Client: The target is DNA-directed RNA polymerase from Elusimicrobiota, possibly just one domain of it.

Target sequence: MSVKNDKEFDAKLMNYDGDRYDIVVLASTWAKELKKKQEYKNQPHAVVIKVALDDILTGRVTKDEVLRISKENLEAELRAQEEARKEAERKAKEPMRL

Starting minibinder: MNVLTIFTYLLKLAAAVLKAIANGGDVETVIKLIEKVKKLMKEIIEKADEDKDEDKEDKKFLLGIVEELIKPAERLIKKKLKKK

In silico complex, binder last:
Amino acid sequence: MSVKNDKEFDAKLMNYDGDRYDIVVLASTWAKELKKKQEYKNQPHAVVIKVALDDILTGRVTKDEVLRISKENLEAELRAQEEARKEAERKAKEPMRL
Amino acid sequence: MNVLTIFTYLLKLAAAVLKAIANGGDVETVIKLIEKVKKLMKEIIEKADEDKDEDKEDKKFLLGIVEELIKPAERLIKKKLKKK
Repeated sequence: MSVKNDKEFDAKLMNYDGDRYDIVVLASTWAKELKKKQEYKNQPHAVVIKVALDDILTGRVTKDEVLRISKENLEAELRAQEEARKEAERKAKEPMRL
Repeated sequence: MNVLTIFTYLLKLAAAVLKAIANGGDVETVIKLIEKVKKLMKEIIEKADEDKDEDKEDKKFLLGIVEELIKPAERLIKKKLKKK
């Protein structure tokens, strides 16, 4: 990270046209999605947070994309949980006998 | 004051710091707001020792984000304090 990048980050943050409360909420949401990825799951929170903020401030990801991806991943996770529940139920129907 | 109310207030304070800097707020006003943010962050950290691991992870992300958003304000205040 360079001094030039800090100045660009500060300027983008100060000139952000949207509600600054949204930045905090969106960055939290996006950081959680990033941490699910293999490349970030073992990274420190500070690294993931900085990537998430940079993605939002540079426009690499939009508010709508963050919300859409978060919703899609939640729905996929709920389907996986339902499938795991059904698998556990099938195994429970055949108890061992001694 | 419950944990959700504390986080909401922290987010509002962090946004107020950024707004004050963007609108050319005076140095003392920004310093007071930063001190309020840091005090509230300390209270949240102290309460996190009593929380379950699930709540702890979410708190770490929110605190980290607030910290990264306050850094530009602190850099600006440092520059203004060195002004002659």

Consultant: None of these binders has been made or assayed, so every structure and binding effect here is a prediction.

Client: The first trial mutates the binder's isoleucine 21 to lysine. Ile21, in helix 1, rests against the target's Met14. Would that be worth keeping?

Consultant: No, predicted binding declines, and the variant has no reliable placement on the target. A charged side chain is probably a poor partner for greasy methionine. The starting design remains our template, the best so far, on which each mutation is made.

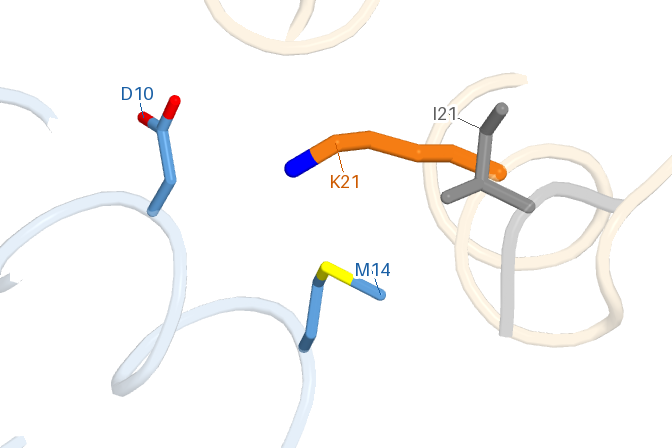
Isoleucine 21 to lysine near the target's Asp10 and Met14, with the old side chain gray, the new one orange and target residues blue. In every panel, a dashed line is a polar contact in that particular model; a bond that most other predictions lack is treated as absent in the text.

Client: In helix 3, Leu62 only grazes the target's Ser28. Does leucine 62 to arginine give a stronger binder or a weaker one?

Consultant: Neither; it is predicted to bind equivalently. Arginine brushes the target's Val24 and Ser28. Elsewhere, binder Phe61 gains the target's Val48 while binder Leu69 loses Val24. The position seems too peripheral to matter much, and leucine stays.

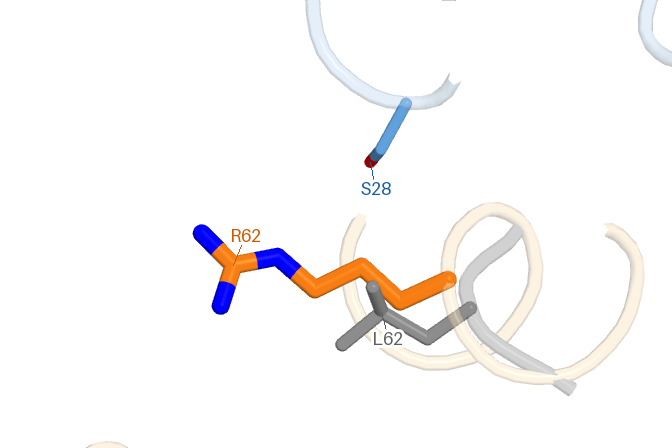
Leucine 62 to arginine beside the target's Ser28.

Client: Glu68, also in helix 3, lies against the target's Ile49 and Leu53. Is glutamate 68 to lysine affinity-enhancing, affinity-reducing or neutral?

Consultant: Affinity-reducing in the prediction, with no dependable pose. Reversing the charge may bring repulsion from the target's nearby Lys50, though the glutamate shows no salt bridge to it. We keep Glu68.

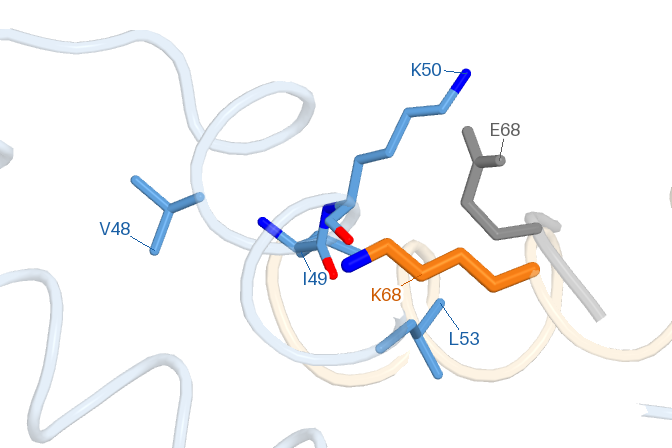
Glutamate 68 to lysine, overlaid on the template's pose, with the target's Val48, Ile49, Lys50 and Leu53.

Client: Lys60 in helix 3 skims the target's His45. Would you expect lysine 60 to arginine to loosen the hold?

Consultant: No, the modelled hold is about the same. Arginine keeps the positive charge and finds no consistent partner on the target. There is probably little to lose here, and the template stands.

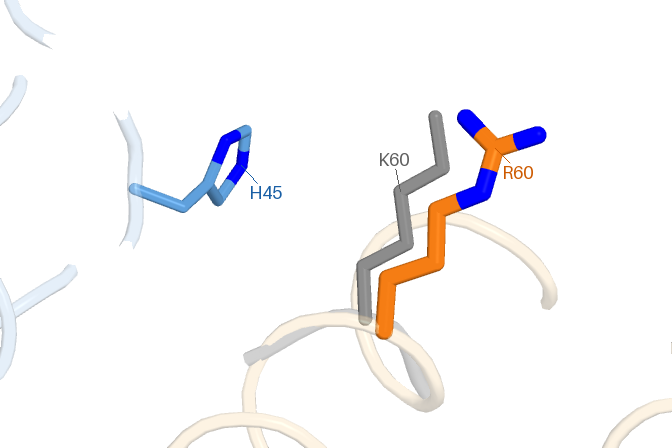
Lysine 60 to arginine near the target's His45.

Client: Before I put lysine 60 to histidine on the order sheet, does replacing that same glancing contact hurt binding?

Consultant: No, it's predicted to be essentially neutral. Histidine meets the target's His45 as lightly as lysine does, suggesting that neither length nor a full positive charge is needed. Lysine stays.

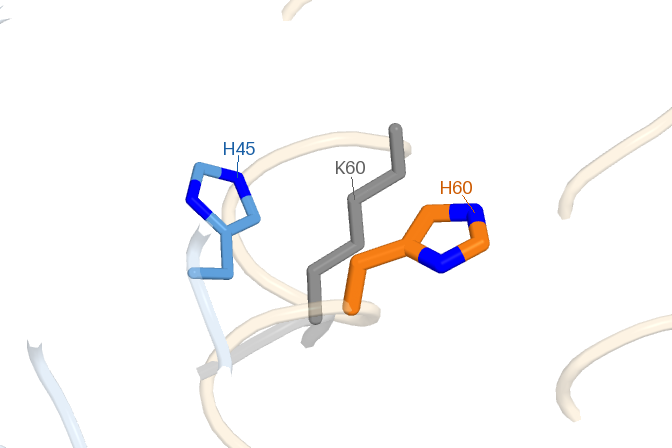
Lysine 60 to histidine beside the target's His45.

Client: Ile65 in helix 3 nestles among the target's Val24, Ala27, Ser28 and Ile49. Would isoleucine 65 to arginine be worth adopting?

Consultant: No, computed binding falls sharply, and no trustworthy pose emerges. That patch is mostly nonpolar. Arginine would likely crowd it and bury a charge with nothing to compensate, so we retain isoleucine.

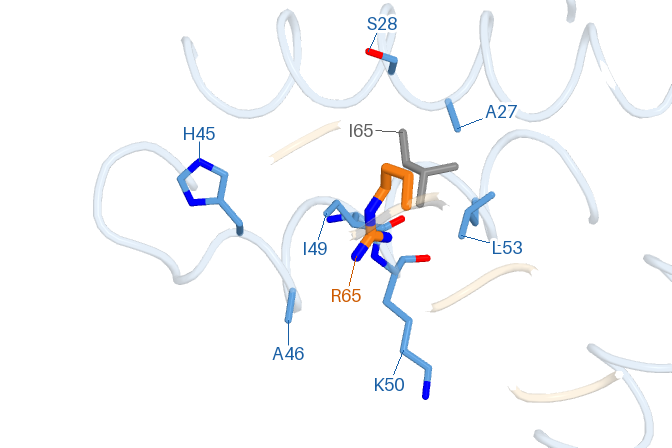
Isoleucine 65 to arginine, overlaid on the template's pose, with target residues including Ala27, Ser28, Ile49 and Leu53.

Client: Lys12 in helix 1 just reaches the target's Tyr21. Is the lysine 12 to phenylalanine variant stronger or weaker?

Consultant: Neither, as predicted. Phenylalanine also makes only faint contact with Tyr21. Aromatic rings can stack, but these apparently don't meet closely enough to benefit. The template is unchanged.

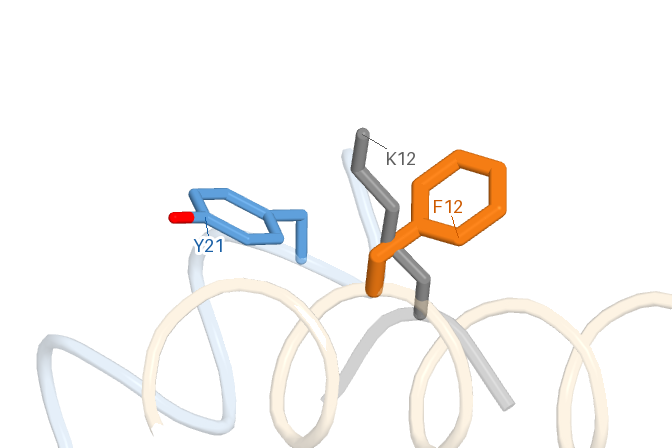
Lysine 12 to phenylalanine beside the target's Tyr21.

Client: Lys19 in helix 1 brushes the target's Arg20. How would you categorise lysine 19 to asparagine?

Consultant: As affinity-enhancing, by prediction. Asparagine forms a hydrogen bond with Arg20. The gain plausibly comes from replacing a positive charge beside another positive charge with a neutral amide that can accept a hydrogen bond. Asn19 joins the template.

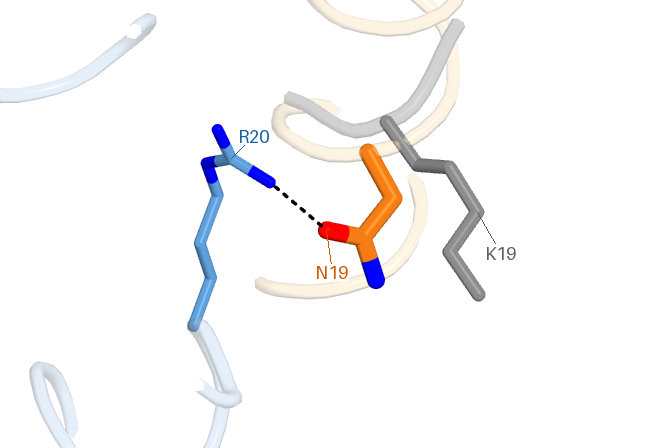
Lysine 19 to asparagine beside the target's Arg20.

Client: In this template, Lys60 has no stable contact with the target. Would lysine 60 to glutamate loosen the hold?

Consultant: No, the expected hold hardly changes. Glutamate grazes the target's His45, while binder Glu57 loses its hydrogen bond to that histidine. Position 60 appears indifferent even to charge reversal, and we leave it as lysine.

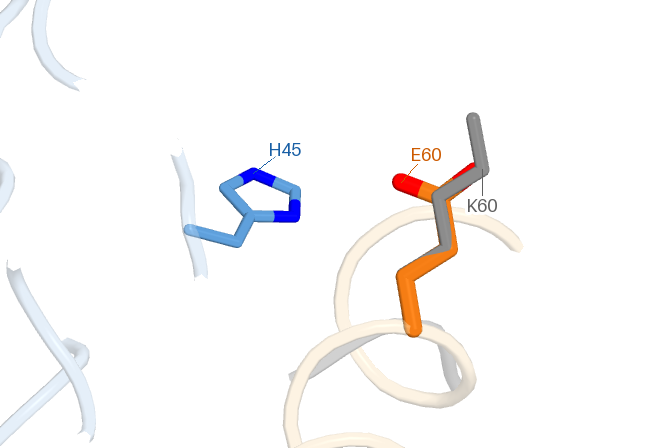
Lysine 60 to glutamate near the target's His45.

Client: Pro72 in helix 3 sits against the target's Phe9, Asp10 and Leu13. Does proline 72 to alanine hurt binding?

Consultant: No, it is predicted to help greatly. Alanine keeps only Phe9, and packing shifts elsewhere: the binder's Leu18, Asp58 and Lys60 settle against the target's Met14, Lys32 and His45, respectively. Binder Glu68 loses the target's Ile49, and binder Leu69 loses Leu53. Proline lacks the backbone hydrogen that helices use for bonding, so alanine may let helix 3 form and seat better. Ala72 is carried forward.

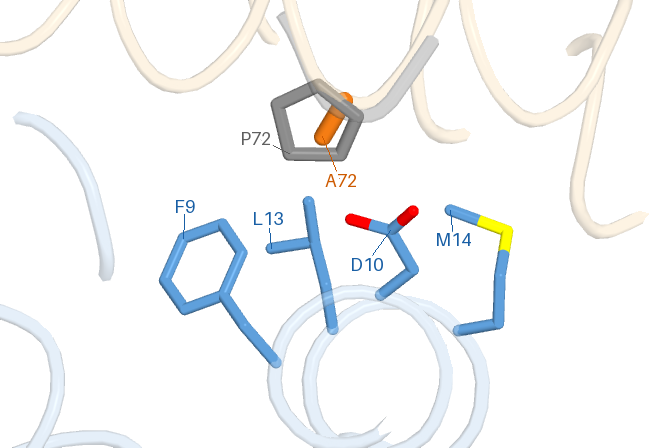
Proline 72 to alanine with the target's Phe9, Asp10, Leu13 and Met14.

Client: This trial combines leucine 11 to lysine, alanine 22 to tyrosine, glutamate 68 to aspartate and alanine 72 to leucine. In helix 1, Leu11 contacts the target's Tyr21 and Val24, and Ala22 skims Met14 and Arg20. Glu68 meets the target's Leu53, and Ala72 its Phe9. Is the set worth keeping?

Consultant: No, predicted binding drops steeply, and the pose becomes uncertain. Lysine puts charge by a nonpolar patch, tyrosine and leucine add bulk, and aspartate shortens the reach. Any could contribute, but the trial cannot separate them. None is kept.

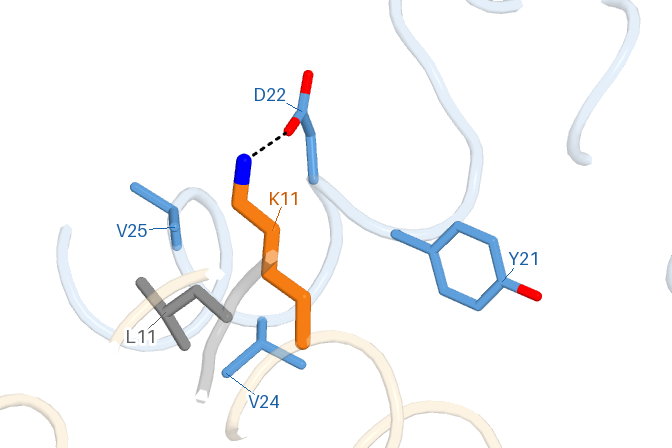
Leucine 11 to lysine with the target's Tyr21, Asp22, Val24 and Val25.

Client: Take alanine 15 to threonine, asparagine 19 to leucine, glutamate 57 to alanine and lysine 60 to glutamate together. Ala15 in helix 1 touches the target's Tyr21, and Asn19 hydrogen-bonds to its Arg20. In helix 3, Glu57 hydrogen-bonds to the target's His45, which Lys60 also leans on. Stronger or weaker?

Consultant: A weaker binder in the prediction. Thr15 and Leu19 both rest on Tyr21, Ala57 has no lasting target contact, and Glu60 brushes the target's His45 and Ile49. Binder Leu11 and Lys12 lose Tyr21, and binder Leu18 loses the target's Met14. Giving up the hydrogen bonds is a plausible cause, though no mutation is isolated here. The template stays.

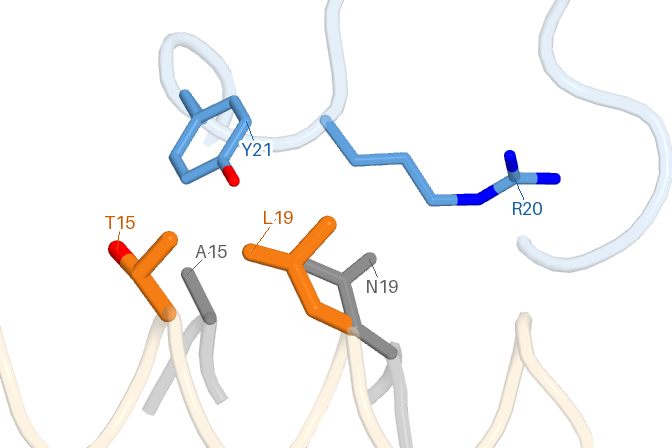
Alanine 15 to threonine and asparagine 19 to leucine, with the target's Arg20 and Tyr21.

Client: Back at Ile21, against the target's Met14, how would you categorise isoleucine 21 to leucine?

Consultant: Affinity-neutral, as computed. Leucine preserves the Met14 contact. Together with the lysine result, that suggests nonpolar character matters more here than branching. We stay with isoleucine.

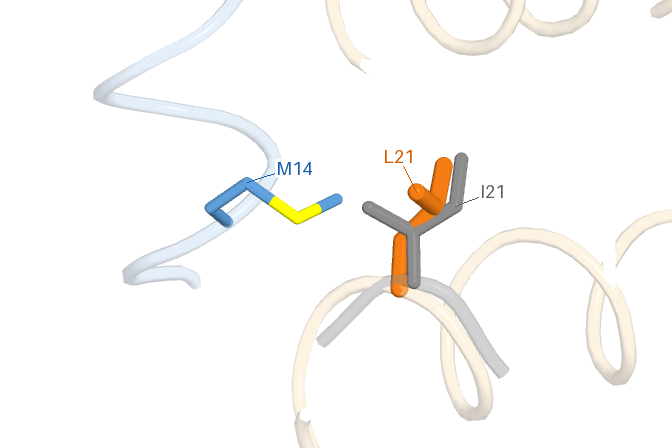
Isoleucine 21 to leucine beside the target's Met14.

Client: Leu69 in helix 3 presses on the target's Leu13 and Val24. Would leucine 69 to aspartate loosen the hold?

Consultant: Yes, the modelled hold loosens drastically, leaving no credible pose. Aspartate probably leaves a gap and forces a charge out of water into a hydrophobic patch. Leucine remains.

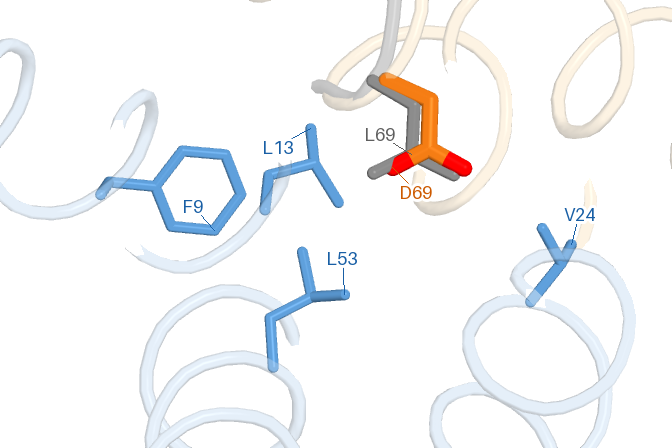
Leucine 69 to aspartate, overlaid on the template's pose, with the target's Phe9, Leu13, Val24 and Leu53.

Client: Consider asparagine 19 to valine, alanine 22 to glutamate, glutamate 57 to glutamine and phenylalanine 61 to methionine. Asn19 and Glu57 hydrogen-bond to the target's Arg20 and His45, and Ala22 grazes its Met14 and Arg20. Phe61 in helix 3 spans the target's Ala31, Lys32, Lys35, His45, Val48 and Ile49. Before I order this, does it hurt?

Consultant: Yes, predicted binding suffers. Glu22 lies against Met14 and Arg20, forming a salt bridge with the latter, and Gln57 keeps the His45 hydrogen bond. But Val19 has no consistent partner, and Met61 reaches only Ala31, His45 and Ile49. Binder Lys12 also loses the target's Tyr21, and binder Leu18 loses Met14. Losing the broad ring and asparagine's bond may outweigh the salt bridge, though their effects are entangled. The set is dropped.

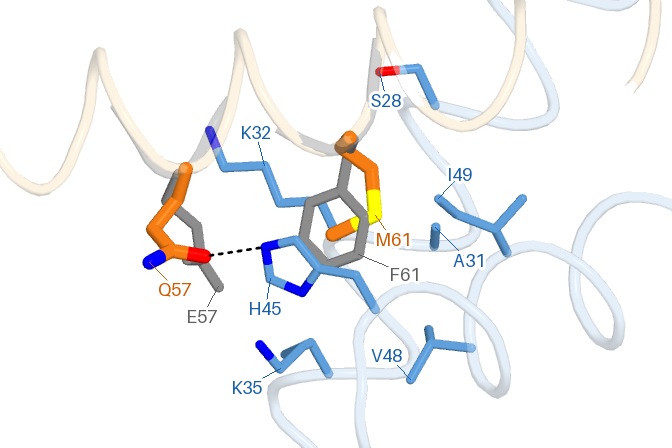
Phenylalanine 61 to methionine and glutamate 57 to glutamine, with target residues including Ala31, Lys32, His45 and Ile49.

Client: What about leucine 11 to glycine, lysine 12 to asparagine, isoleucine 21 to leucine and leucine 76 to isoleucine? Leu11 contacts the target's Tyr21 and Val24, Lys12 its Tyr21, and Ile21 its Met14. Leu76 in helix 3 meets the target's Asp10 and Met14. Worth adopting?

Consultant: Yes, predicted binding improves. Gly11 only skims Val24, while Asn12, Leu21 and Ile76 keep their predecessors' partners, and binder Val66 now rests on Val24. Removing bulk at 11 might let the helices settle differently, but the contacts don't clearly explain the gain. Leu21 was neutral alone, and no single mutation can be credited. The whole set enters the template.

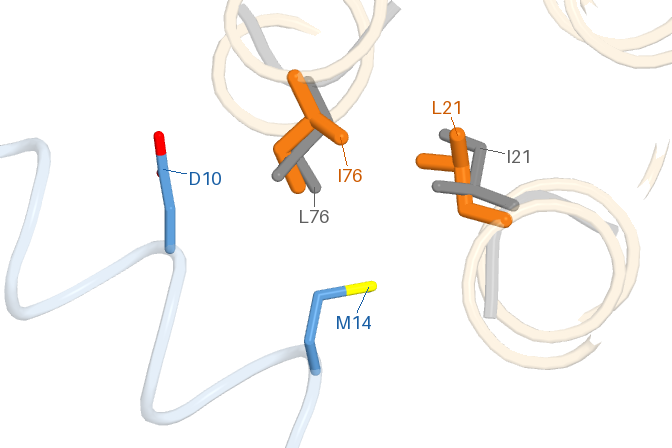
Leucine 76 to isoleucine and isoleucine 21 to leucine, with the target's Asp10 and Met14.

Client: Ile65 still sits among the target's Val24, Ala27, Ser28 and Ile49. Is the isoleucine 65 to leucine variant stronger or weaker?

Consultant: It is predicted to be weaker. Leucine keeps those partners and adds the target's Leu53, but the binder's Val66, Glu68 and Leu69 lose the target's Val24, Leu53 and Ile23, respectively. Its different branching may nudge the neighbours out of place, so shape seems to matter as well as hydrophobicity. Isoleucine stays.

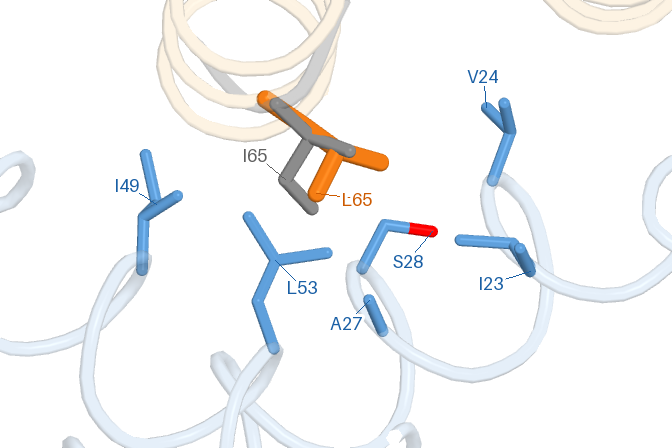
Isoleucine 65 to leucine with the target's Ile23, Val24, Ala27, Ser28, Ile49 and Leu53.

Client: Which design is best overall?

Consultant: The template carrying Gly11, Asn12, Asn19, Leu21, Ala72 and Ile76. It has a confidently modelled interface and is predicted to bind far better than the starting design.

Final sequence: MNVLTIFTYLGNLAAAVLNALANGGDVETVIKLIEKVKKLMKEIIEKADEDKDEDKEDKKFLLGIVEELIKAAERIIKKKLKKK

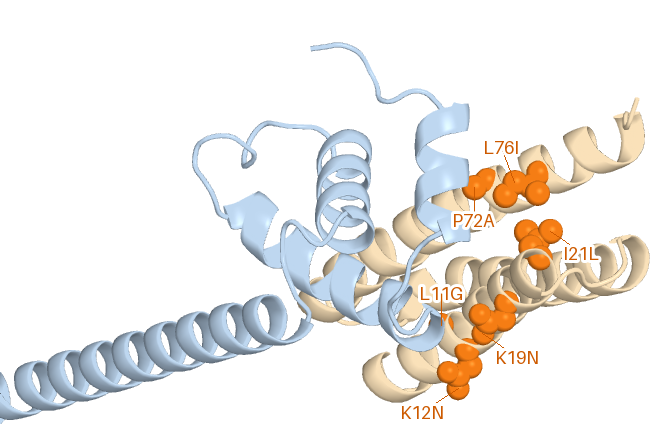
The final complex, with the target pale blue, the binder pale orange and side chains that differ from the start as orange spheres.

Client: So what does this target want from a binder?

Consultant: The predictions favor a nonpolar core along helix 3: a broad ring at 61 between the target's Ala31, His45 and Ile49, isoleucine at 65 against its Val24 and Ala27, and leucine at 69 against its Leu13 and Ile23. At 72 they much prefer alanine to proline. Helix 1 adds Leu18 against the target's Leu13 and Arg20, and isoleucine or leucine at 21 against its Met14.

Around that core, they favor asparagine at 19 for the target's Arg20. Binder Glu57 hydrogen-bonds to the target's His45, Asp58 pairs with its Lys32, and Arg75 with its Asp6 and Asp10, though none of these binder residues is mutated alone. Positions 12, 60 and 62 look tolerant, and 11 can do without a large side chain.

The predictions argue against lysine at 21 or 68, charge at 65 or 69, and even the conservative leucine at 65.